# A nanobody interface on the hydrogenase maturation protein HypC

The target was bacterial hydrogenase expression/formation protein HypC: MCMAVPSRITAIDNGIATVEAFGALRTTSLMLLDGEVAVGDYVLLGPGGSFAAEKVDPETAAEALAYLTEVLATGQA

The starting binder was a 115-residue nanobody: QLQLVESGGGLVQAGGSMRLSCAASRNVDSYPVGWHRQAPGKQRELVAKIYDGYTSYADSVKGRFTISRDNTKNTVYLQMNSLKVEDTAVYYCAANPEGDPRIYWGQGTQVTVSS

In silico complex, binder last:
């Protein structure tokens, strides 16, 4: 099971992104991503969450989020 | 506060080598560090990164550039071999301490590769 949760970029300012996962917002640095990123793109956060380690394609992100959503819904204990 | 001091840039002939240094004001062992470059008229691009012992390189420099860390000097290096004219750029080191998304940039060092 991958422990990383894809986070969606909702805003970018000077190389720092606001990202959202499951309604929670946090800020993260984009300085270690190769190429351009835009609002709506998905990233995986690195250790501690202060930087984005990798971009994730939308299909992979959707699959991971759907799986995690199902786990959270079935694990309502 | 984290401060980064870059050095090592200059003029070099194509095919040559050059080593850039990014000295940090405190231990960077755990901190993510990236080397970026910006050529005239181009967007800034990440060329190498290091975090938690993991290293990664842009395709354009893979096999020619090596990022490394010397914990005894709190310094990250970029060794650049087989330099090409297209490697001409201002090179910047960047870091953010764990738990802090703020990006700390060096002032940049010019690398000029002549044919």
């Amino acid at each position: 099971m991958c422990m990383a949760v894809p986070s969606r970029i909702t805003a970018i300012d000077n190389g720092i992104a606001t990202v959202e996962a499951f309604g929670a917002l946090r800020t993260t640095s984009l300085m270690l991503l190769d190429g351009e990123v835009a609002v709506g793109d998905y990233v995986l956060l690195g250790p501690g969450g202060s930087f984005a380690a990798e971009k994730v394609d939308p299909e992979t992100a959707a699959e991971a989020l759907a799986y995690l959503t199902e786990v959270l819904a079935t694990g309502q204990a | 506060q984290l401060q980064l001091v870059e050095s090592g840039g200059g003029l070099v002939q194509a095919g040559g080598s050059m080593r850039l240094s990014c000295a940090a004001s405190r231990n960077v062992d755990s901190y993510p560090v990236g080397w970026h470059r910006q050529a005239p008229g181009k967007q800034r691009e990440l060329v190498a990164k290091i975090y938690d012992g993991y290293t990664s390189y842009a395709d354009s420099v893979k096999g020619r550039f090596t990022i490394s860390r010397d914990n005894t000097k709190n310094t990250v290096y970029l060794q650049m071999n087989s330099l090409k004219v297209e490697d001409t750029a201002v090179y910047y080191c960047a870091a953010n301490p764990e738990g802090d998304p703020r990006i700390y940039w060096g002032q940049g060092t010019q690398v000029t590769v002549s044919s």

Numbering runs sequentially along each chain, without an antibody scheme. The site on HypC comprised strand residues Ile16 and Thr27 to Ser29, a loop carrying Met31 and Leu32, and another running from Pro47 to Phe51. Binder His36 and Lys49 hydrogen-bonded to the backbone of the first loop, Tyr51 lay against the second, and CDR3 reached across to the strands. All structures here were predicted, and the binding outcomes were computed from them, not measured.

## CDR3 and the surface around target Met31

Trial 1 introduced p.Asn96Val, p.Gly99Ser and p.Ile103Asp into the binder. Asn96 had touched target Ser29 and Met31 and hydrogen-bonded to Ser50, which binder Gly99 grazed. Ile103 had covered target Gly15, Ile16, Ser29 and Met31. After these substitutions, predicted affinity was much higher, and the variant became the incumbent, the design to beat.

Val96 packed against target Met31 and Phe51, while Asp103 hydrogen-bonded to target Ser29 and still touched Met31. Binder Ala94 also reached that methionine, and the backbone of binder residues 97 and 98 bonded to target Ser50. Matching valine to a nonpolar patch and a carboxylate to a hydroxyl probably helped, though their contributions could not be separated.

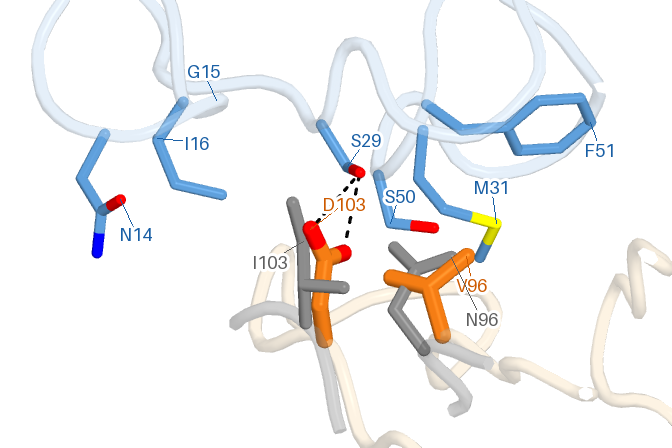
Binder p.Ile103Asp and p.Asn96Val, old side chains gray and new ones orange, with target Ser29, Met31 and Phe51 in blue. Dashes in these pictures mark polar contacts in a single prediction; the discussion ignores those that don't recur across predictions.

Trial 2 combined p.Pro32Ala, p.Val96Met and p.Asp103Val. Pro32 had rested on target Leu32 and Phe51, Val96 on target Met31 and Phe51, and Asp103 had bonded to target Ser29. This variant lost much of its predicted affinity and was dropped. It could not be placed reliably on HypC; I suspected crowding by the longer methionine, or valine's inability to replace the aspartate's hydrogen bond.

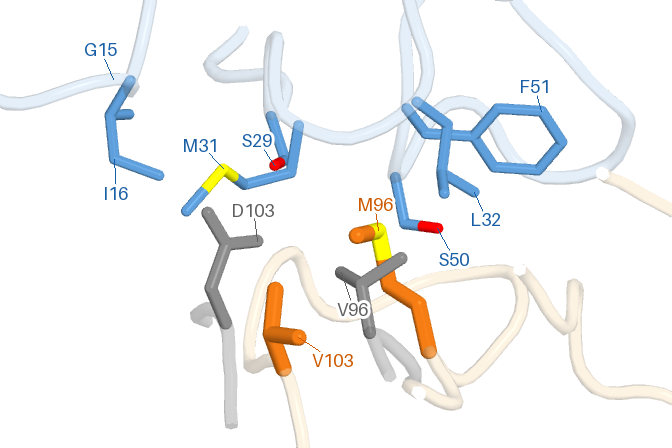
Binder p.Val96Met and p.Asp103Val with target Ser29, Met31, Leu32 and Phe51.

Trial 3 made p.Ala94Arg, p.Pro101Ile and p.Asp103Tyr. Ala94 had touched target Met31, Pro101 target Thr27, Thr28 and Ser50, and Asp103 target Ser29 and Met31. Under this variant, interaction was predicted to be strongly disfavoured, so the incumbent stood. Arg94 and Tyr103 still met target Met31, but Ile101 found no stable partner, and the bonds to target Ser29 and Ser50 disappeared, suggesting that CDR3 had shifted.

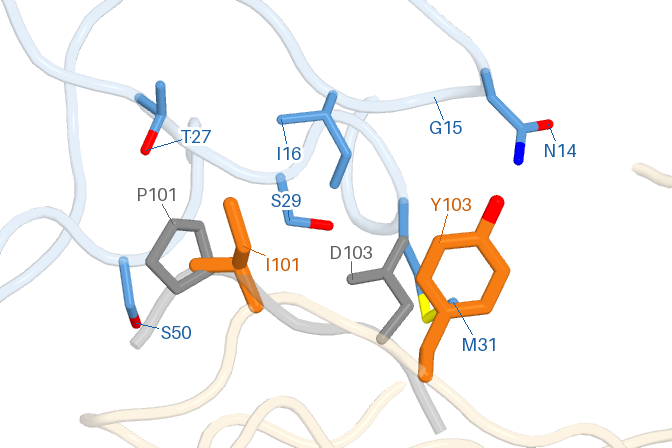
Binder p.Asp103Tyr and p.Pro101Ile with target Thr27, Ser29, Met31 and Ser50.

## The target's Pro47 loop and neighbouring strands

Trial 4 brought p.Pro97Ser, p.Glu98Tyr and p.Asp100Ser. Pro97 and Glu98 had bonded to target Ser50 through their backbones, while Asp100 only brushed it. After the substitutions, computed affinity was higher, and all three were carried forward. Ser97 and Tyr98 retained backbone bonds to that serine, and the tyrosine added packing against target Pro47 and Phe51. An aromatic ring suits both partners, making this the likeliest source of the gain.

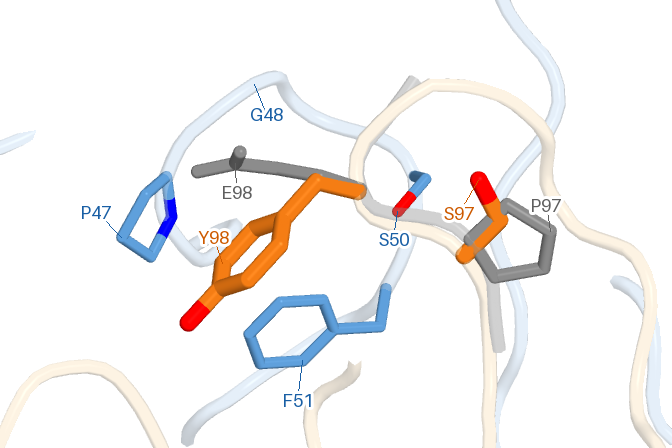
Binder p.Glu98Tyr and p.Pro97Ser with target Pro47, Ser50 and Phe51.

Trial 5 tried p.Gly34Ala, p.Tyr54Phe and p.Ser97Phe. Gly34 had grazed target Leu32, Tyr54 had grazed target Glu54, and Ser97's backbone had bonded to target Ser50. The variant lost predicted affinity and was set aside. Phe97 kept the bond, and Phe54 had no lasting contact. Binder Ala34 and Pro32 now pressed on target Leu32 while binder Leu46 left it, so even an added methyl group may have disturbed the packing.

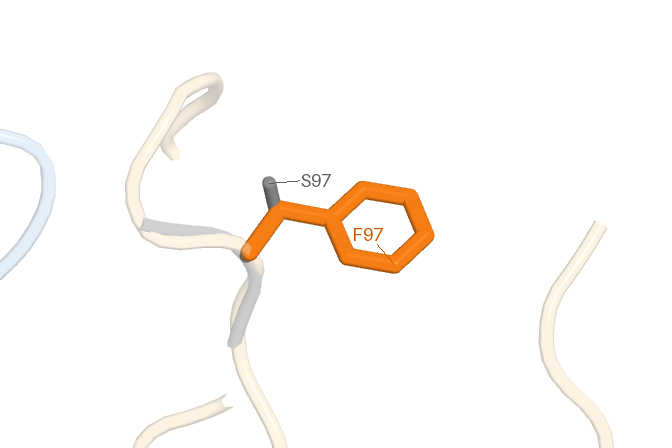
Binder p.Ser97Phe, with no target residue near enough to draw.

Trial 6 joined p.Tyr51Arg, p.Ser100Gly and p.Pro101Asp. Tyr51 had lain on target Pro47 and Phe51, Ser100 had skimmed target Ser50, and Pro101 had covered target Thr27, Thr28 and Ser50. With this variant, modelled interaction was strongly disfavoured, and the incumbent remained.

Arg51 kept the tyrosine's partners, and Gly100 made backbone bonds to both target threonines. However, Asp101 hardly reached the surface, and the bonds from binder Lys49 to target Ala53 and binder Ser97 to target Ser50 were lost. The new hydrogen bonds apparently did not repay those losses.

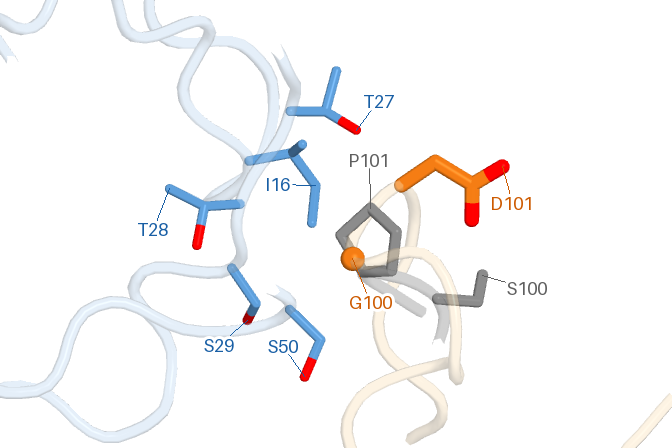
Binder p.Pro101Asp and p.Ser100Gly with target Ile16, Thr27, Thr28 and Ser50.

Trial 7 comprised p.Gly34Tyr, p.Tyr54Phe and p.Pro101Leu. Gly34 and Tyr54 had lightly touched target Leu32 and Glu54 respectively, and Pro101 had sat on target Thr27, Thr28 and Ser50. After these changes, predicted affinity was far lower, and none was kept. No trustworthy complex emerged, although a ring replacing glycine could plausibly have obstructed target Leu32.

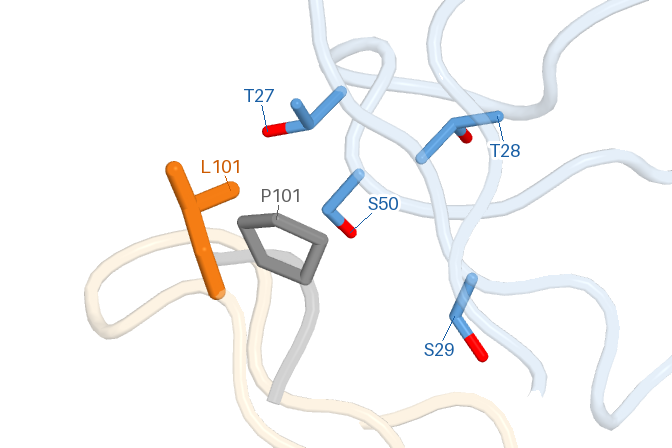
Binder p.Pro101Leu, overlaid on the incumbent's pose, with target Thr27, Thr28, Ser29 and Ser50.

## Between target Met31 and Phe51

Trial 8 introduced p.Ala94Tyr, p.Tyr98Phe and p.Ser99Gly. Ala94 had touched target Met31, Tyr98 had engaged target Pro47, Ser50 and Phe51, and Ser99 had brushed target Ser50. The variant lost affinity in the model and was discarded. Tyr94 bonded to target Ser29 and packed against Met31 and Leu32, but binder Val96 lost that methionine. Phe98 lay on target Pro47 and Gly48, without the Phe51 contact or Ser50 bond. The new contacts seemed to have displaced more useful ones.

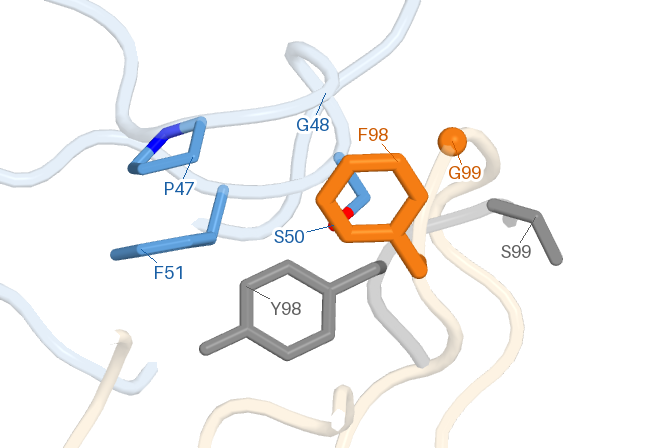
Binder p.Tyr98Phe and p.Ser99Gly with target Pro47, Gly48, Ser50 and Phe51.

Trial 9 combined p.Pro32Asn, p.Ala94Ser and p.Tyr98Phe. Pro32 had contacted target Phe51, Ala94 target Met31, and Tyr98 the target's Pro47 loop. Under this variant, interaction was predicted to be heavily disfavoured, leaving the incumbent in place. Its placement was too uncertain to read contacts from, but polar groups beside hydrophobic target residues may have been costly.

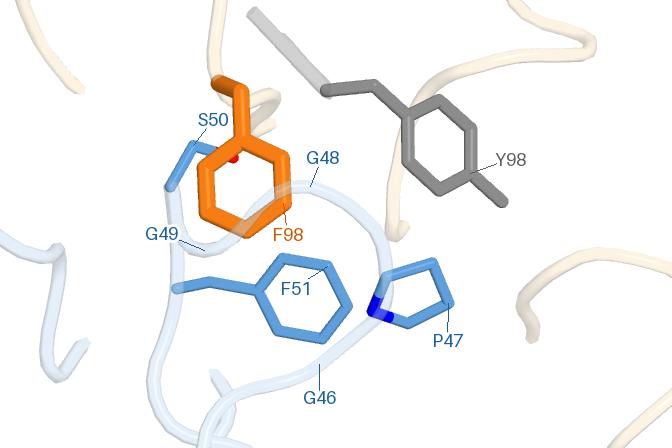
Binder p.Tyr98Phe, overlaid on the incumbent's pose, with target Gly46 to Phe51.

Trial 10 made the reversions p.Ser97Pro and p.Tyr98Glu together with p.Asp103Ala. Ser97 and Tyr98 had held the target's Pro47 loop, and Asp103 had engaged target Ser29 and Met31. Afterwards, computed affinity was lower, and the incumbent stayed. Pro97 preserved its backbone bond, but Glu98 merely grazed target Ser50, and Ala103 retained only target Met31. Losing both the aromatic packing and the aspartate's hydrogen bond probably explained the decline.

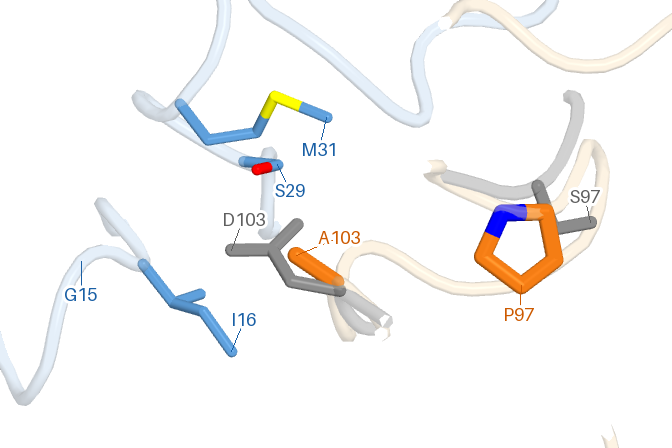
Binder p.Asp103Ala and p.Ser97Pro with target Ile16, Ser29 and Met31.

## CDR1 and target Leu32

Trial 11 tried p.Gly34Arg, p.Ala95Tyr and p.Ser97Gln. Gly34 and Ala95 had just reached target Leu32 and Met31 respectively, and Ser97 had bonded to target Ser50. This variant suffered a large loss of predicted affinity and was dropped. No dependable binding arrangement was found, perhaps because two large side chains had entered spaces suited to small ones.

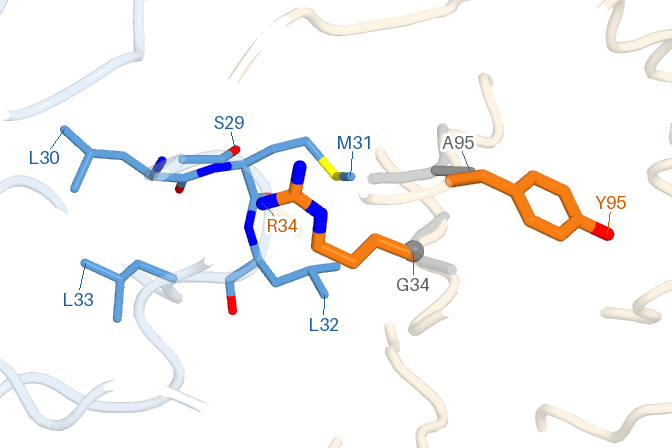
Binder p.Gly34Arg and p.Ala95Tyr, overlaid on the incumbent's pose, with target Ser29 to Leu33.

Trial 12 brought p.Asp29Glu, p.Pro32Gly and p.Ser100Asp. Binder Asp29 had lacked a regular partner, Pro32 had rested on target Phe51, and Ser100 had skimmed target Ser50. Under this variant, modelled interaction was favoured, and it became the incumbent. Glu29 remained unengaged, and Gly32 and Asp100 made only glancing contacts. Elsewhere, binder Tyr51 gained target Ala53 and binder Val96 gained target Leu32. Glycine may have let these neighbours settle closer, though its effect was not isolated.

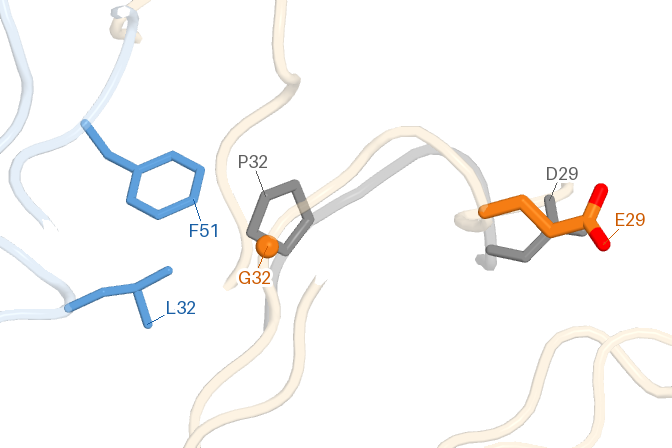
Binder p.Pro32Gly and p.Asp29Glu with target Leu32 and Phe51.

## The target's strands and adjoining backbone

Trial 13 joined p.Tyr54Asp, p.Ser99Arg and p.Pro101Leu. Tyr54 and Ser99 had brushed target Glu54 and Ser50 respectively, while Pro101 had covered target Thr27, Thr28 and Ser50. After these substitutions, predicted affinity was lower, and none was retained. Leu101 kept the proline's partners and added target Ile16 and Ser29, but Asp54 and Arg99 made no persistent contact, and Tyr98 lost its bond to target Ser50. Proline's restraint on the loop may have mattered more than wider coverage.

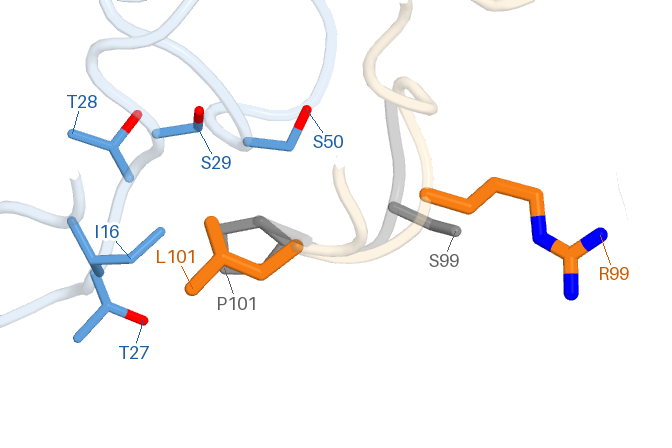
Binder p.Pro101Leu and p.Ser99Arg with target Ile16, Thr27, Thr28 and Ser50.

Trial 14 made p.Val28Ile, p.Asp100Ser and p.Asp103Phe. Binder Val28 had made no consistent contact, Asp100 had grazed target Ser50, and Asp103 had engaged target Ser29 and Met31. The variant lost computed affinity and was set aside. Ile28 and Ser100 behaved like their predecessors. Phe103 packed against target Ile16 and Met31 but could not hydrogen-bond to Ser29, a likely cost. Binder Pro101 also traded target Ser50 for Ser29, and binder Val96 left target Met31.

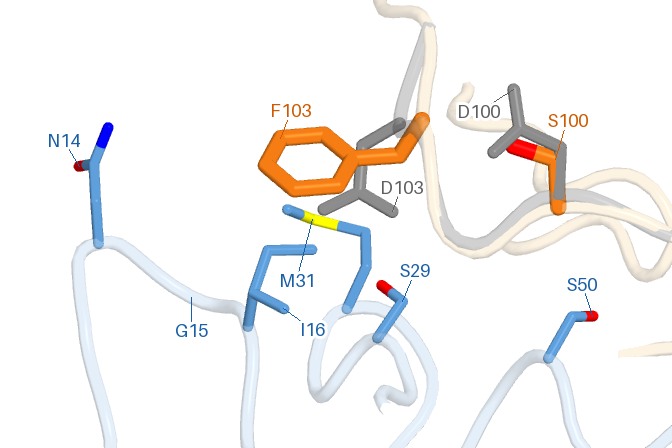
Binder p.Asp103Phe and p.Asp100Ser with target Ile16, Ser29, Met31 and Ser50.

Trial 15 combined p.Val33Leu, p.Lys49Leu and p.Ala95Leu. Val33 and Ala95 had lightly touched target Leu32 and Met31 respectively. Lys49 had lain against target Leu32 and bonded to its backbone and that of Ala53. With this variant, interaction was predicted to be strongly disfavoured, so the incumbent stood. The model offered no reliable complex. Leucine cannot supply lysine's side-chain hydrogen bonds, and added bulk at the other positions may have compounded the loss.

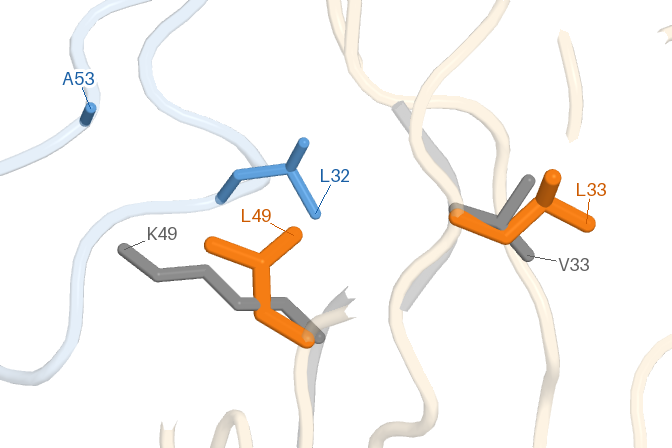
Binder p.Lys49Leu and p.Val33Leu, overlaid on the incumbent's pose, with target Leu32 and Ala53.

Trial 16 introduced p.Ala95Phe, p.Val96Thr and p.Pro101Asn. Ala95 had grazed target Met31, Val96 had packed against target Met31, Leu32 and Phe51, and Pro101 against target Thr27, Thr28 and Ser50. After these changes, predicted affinity was far lower, and the variant was discarded.

Phe95 and Thr96 kept the same partners, but Asn101 held only target Thr27, with a hydrogen bond, and Tyr98 lost target Pro47. A hydroxyl in the hydrophobic patch and a looser CDR3 were both plausible causes.

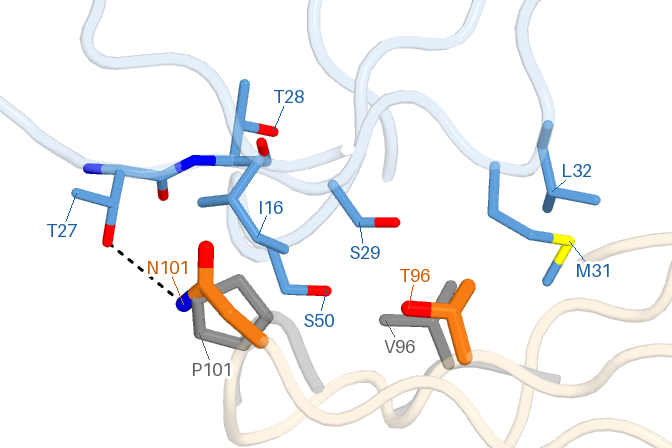
Binder p.Pro101Asn and p.Val96Thr with target Thr27, Thr28, Met31 and Leu32.

## The whole interface

The best design, predicted to bind far better than the start, came from trial 12: QLQLVESGGGLVQAGGSMRLSCAASRNVESYGVGWHRQAPGKQRELVAKIYDGYTSYADSVKGRFTISRDNTKNTVYLQMNSLKVEDTAVYYCAAVSYSDPRDYWGQGTQVTVSS

It carried p.Asp29Glu, p.Pro32Gly, p.Asn96Val, p.Pro97Ser, p.Glu98Tyr, p.Gly99Ser and p.Ile103Asp, and its interface was modelled with confidence.

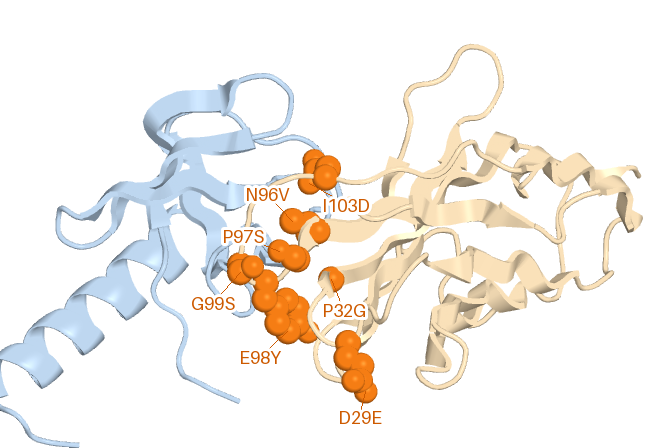
The final complex, with HypC pale blue, the binder pale orange and side chains that differ from the start as orange spheres.

Because substitutions always came in groups, preferences at single positions remained inferences. The predictions favoured compact nonpolar side chains, binder Ala94 and Val96, against the target's Met31, Leu32 and Phe51 patch, and tyrosines at binder 51 and 98 against target Pro47 and Phe51. They favoured Pro101 over the target's threonines and a hydrogen-bond acceptor, Asp103, facing target Ser29. Every improved design also kept binder His36 and Lys49, which bonded to the target backbone in the final complex, along with the bonds from the backbone of binder 97 and 98 to target Ser50.

The predictions disfavoured combinations that enlarged binder Gly34 or Ala95, or replaced Ala94, Val96, Tyr98, Pro101 or Asp103. Extra contacts were best avoided when they cost established packing or the hydrogen bonds to target Ser29 and Ser50.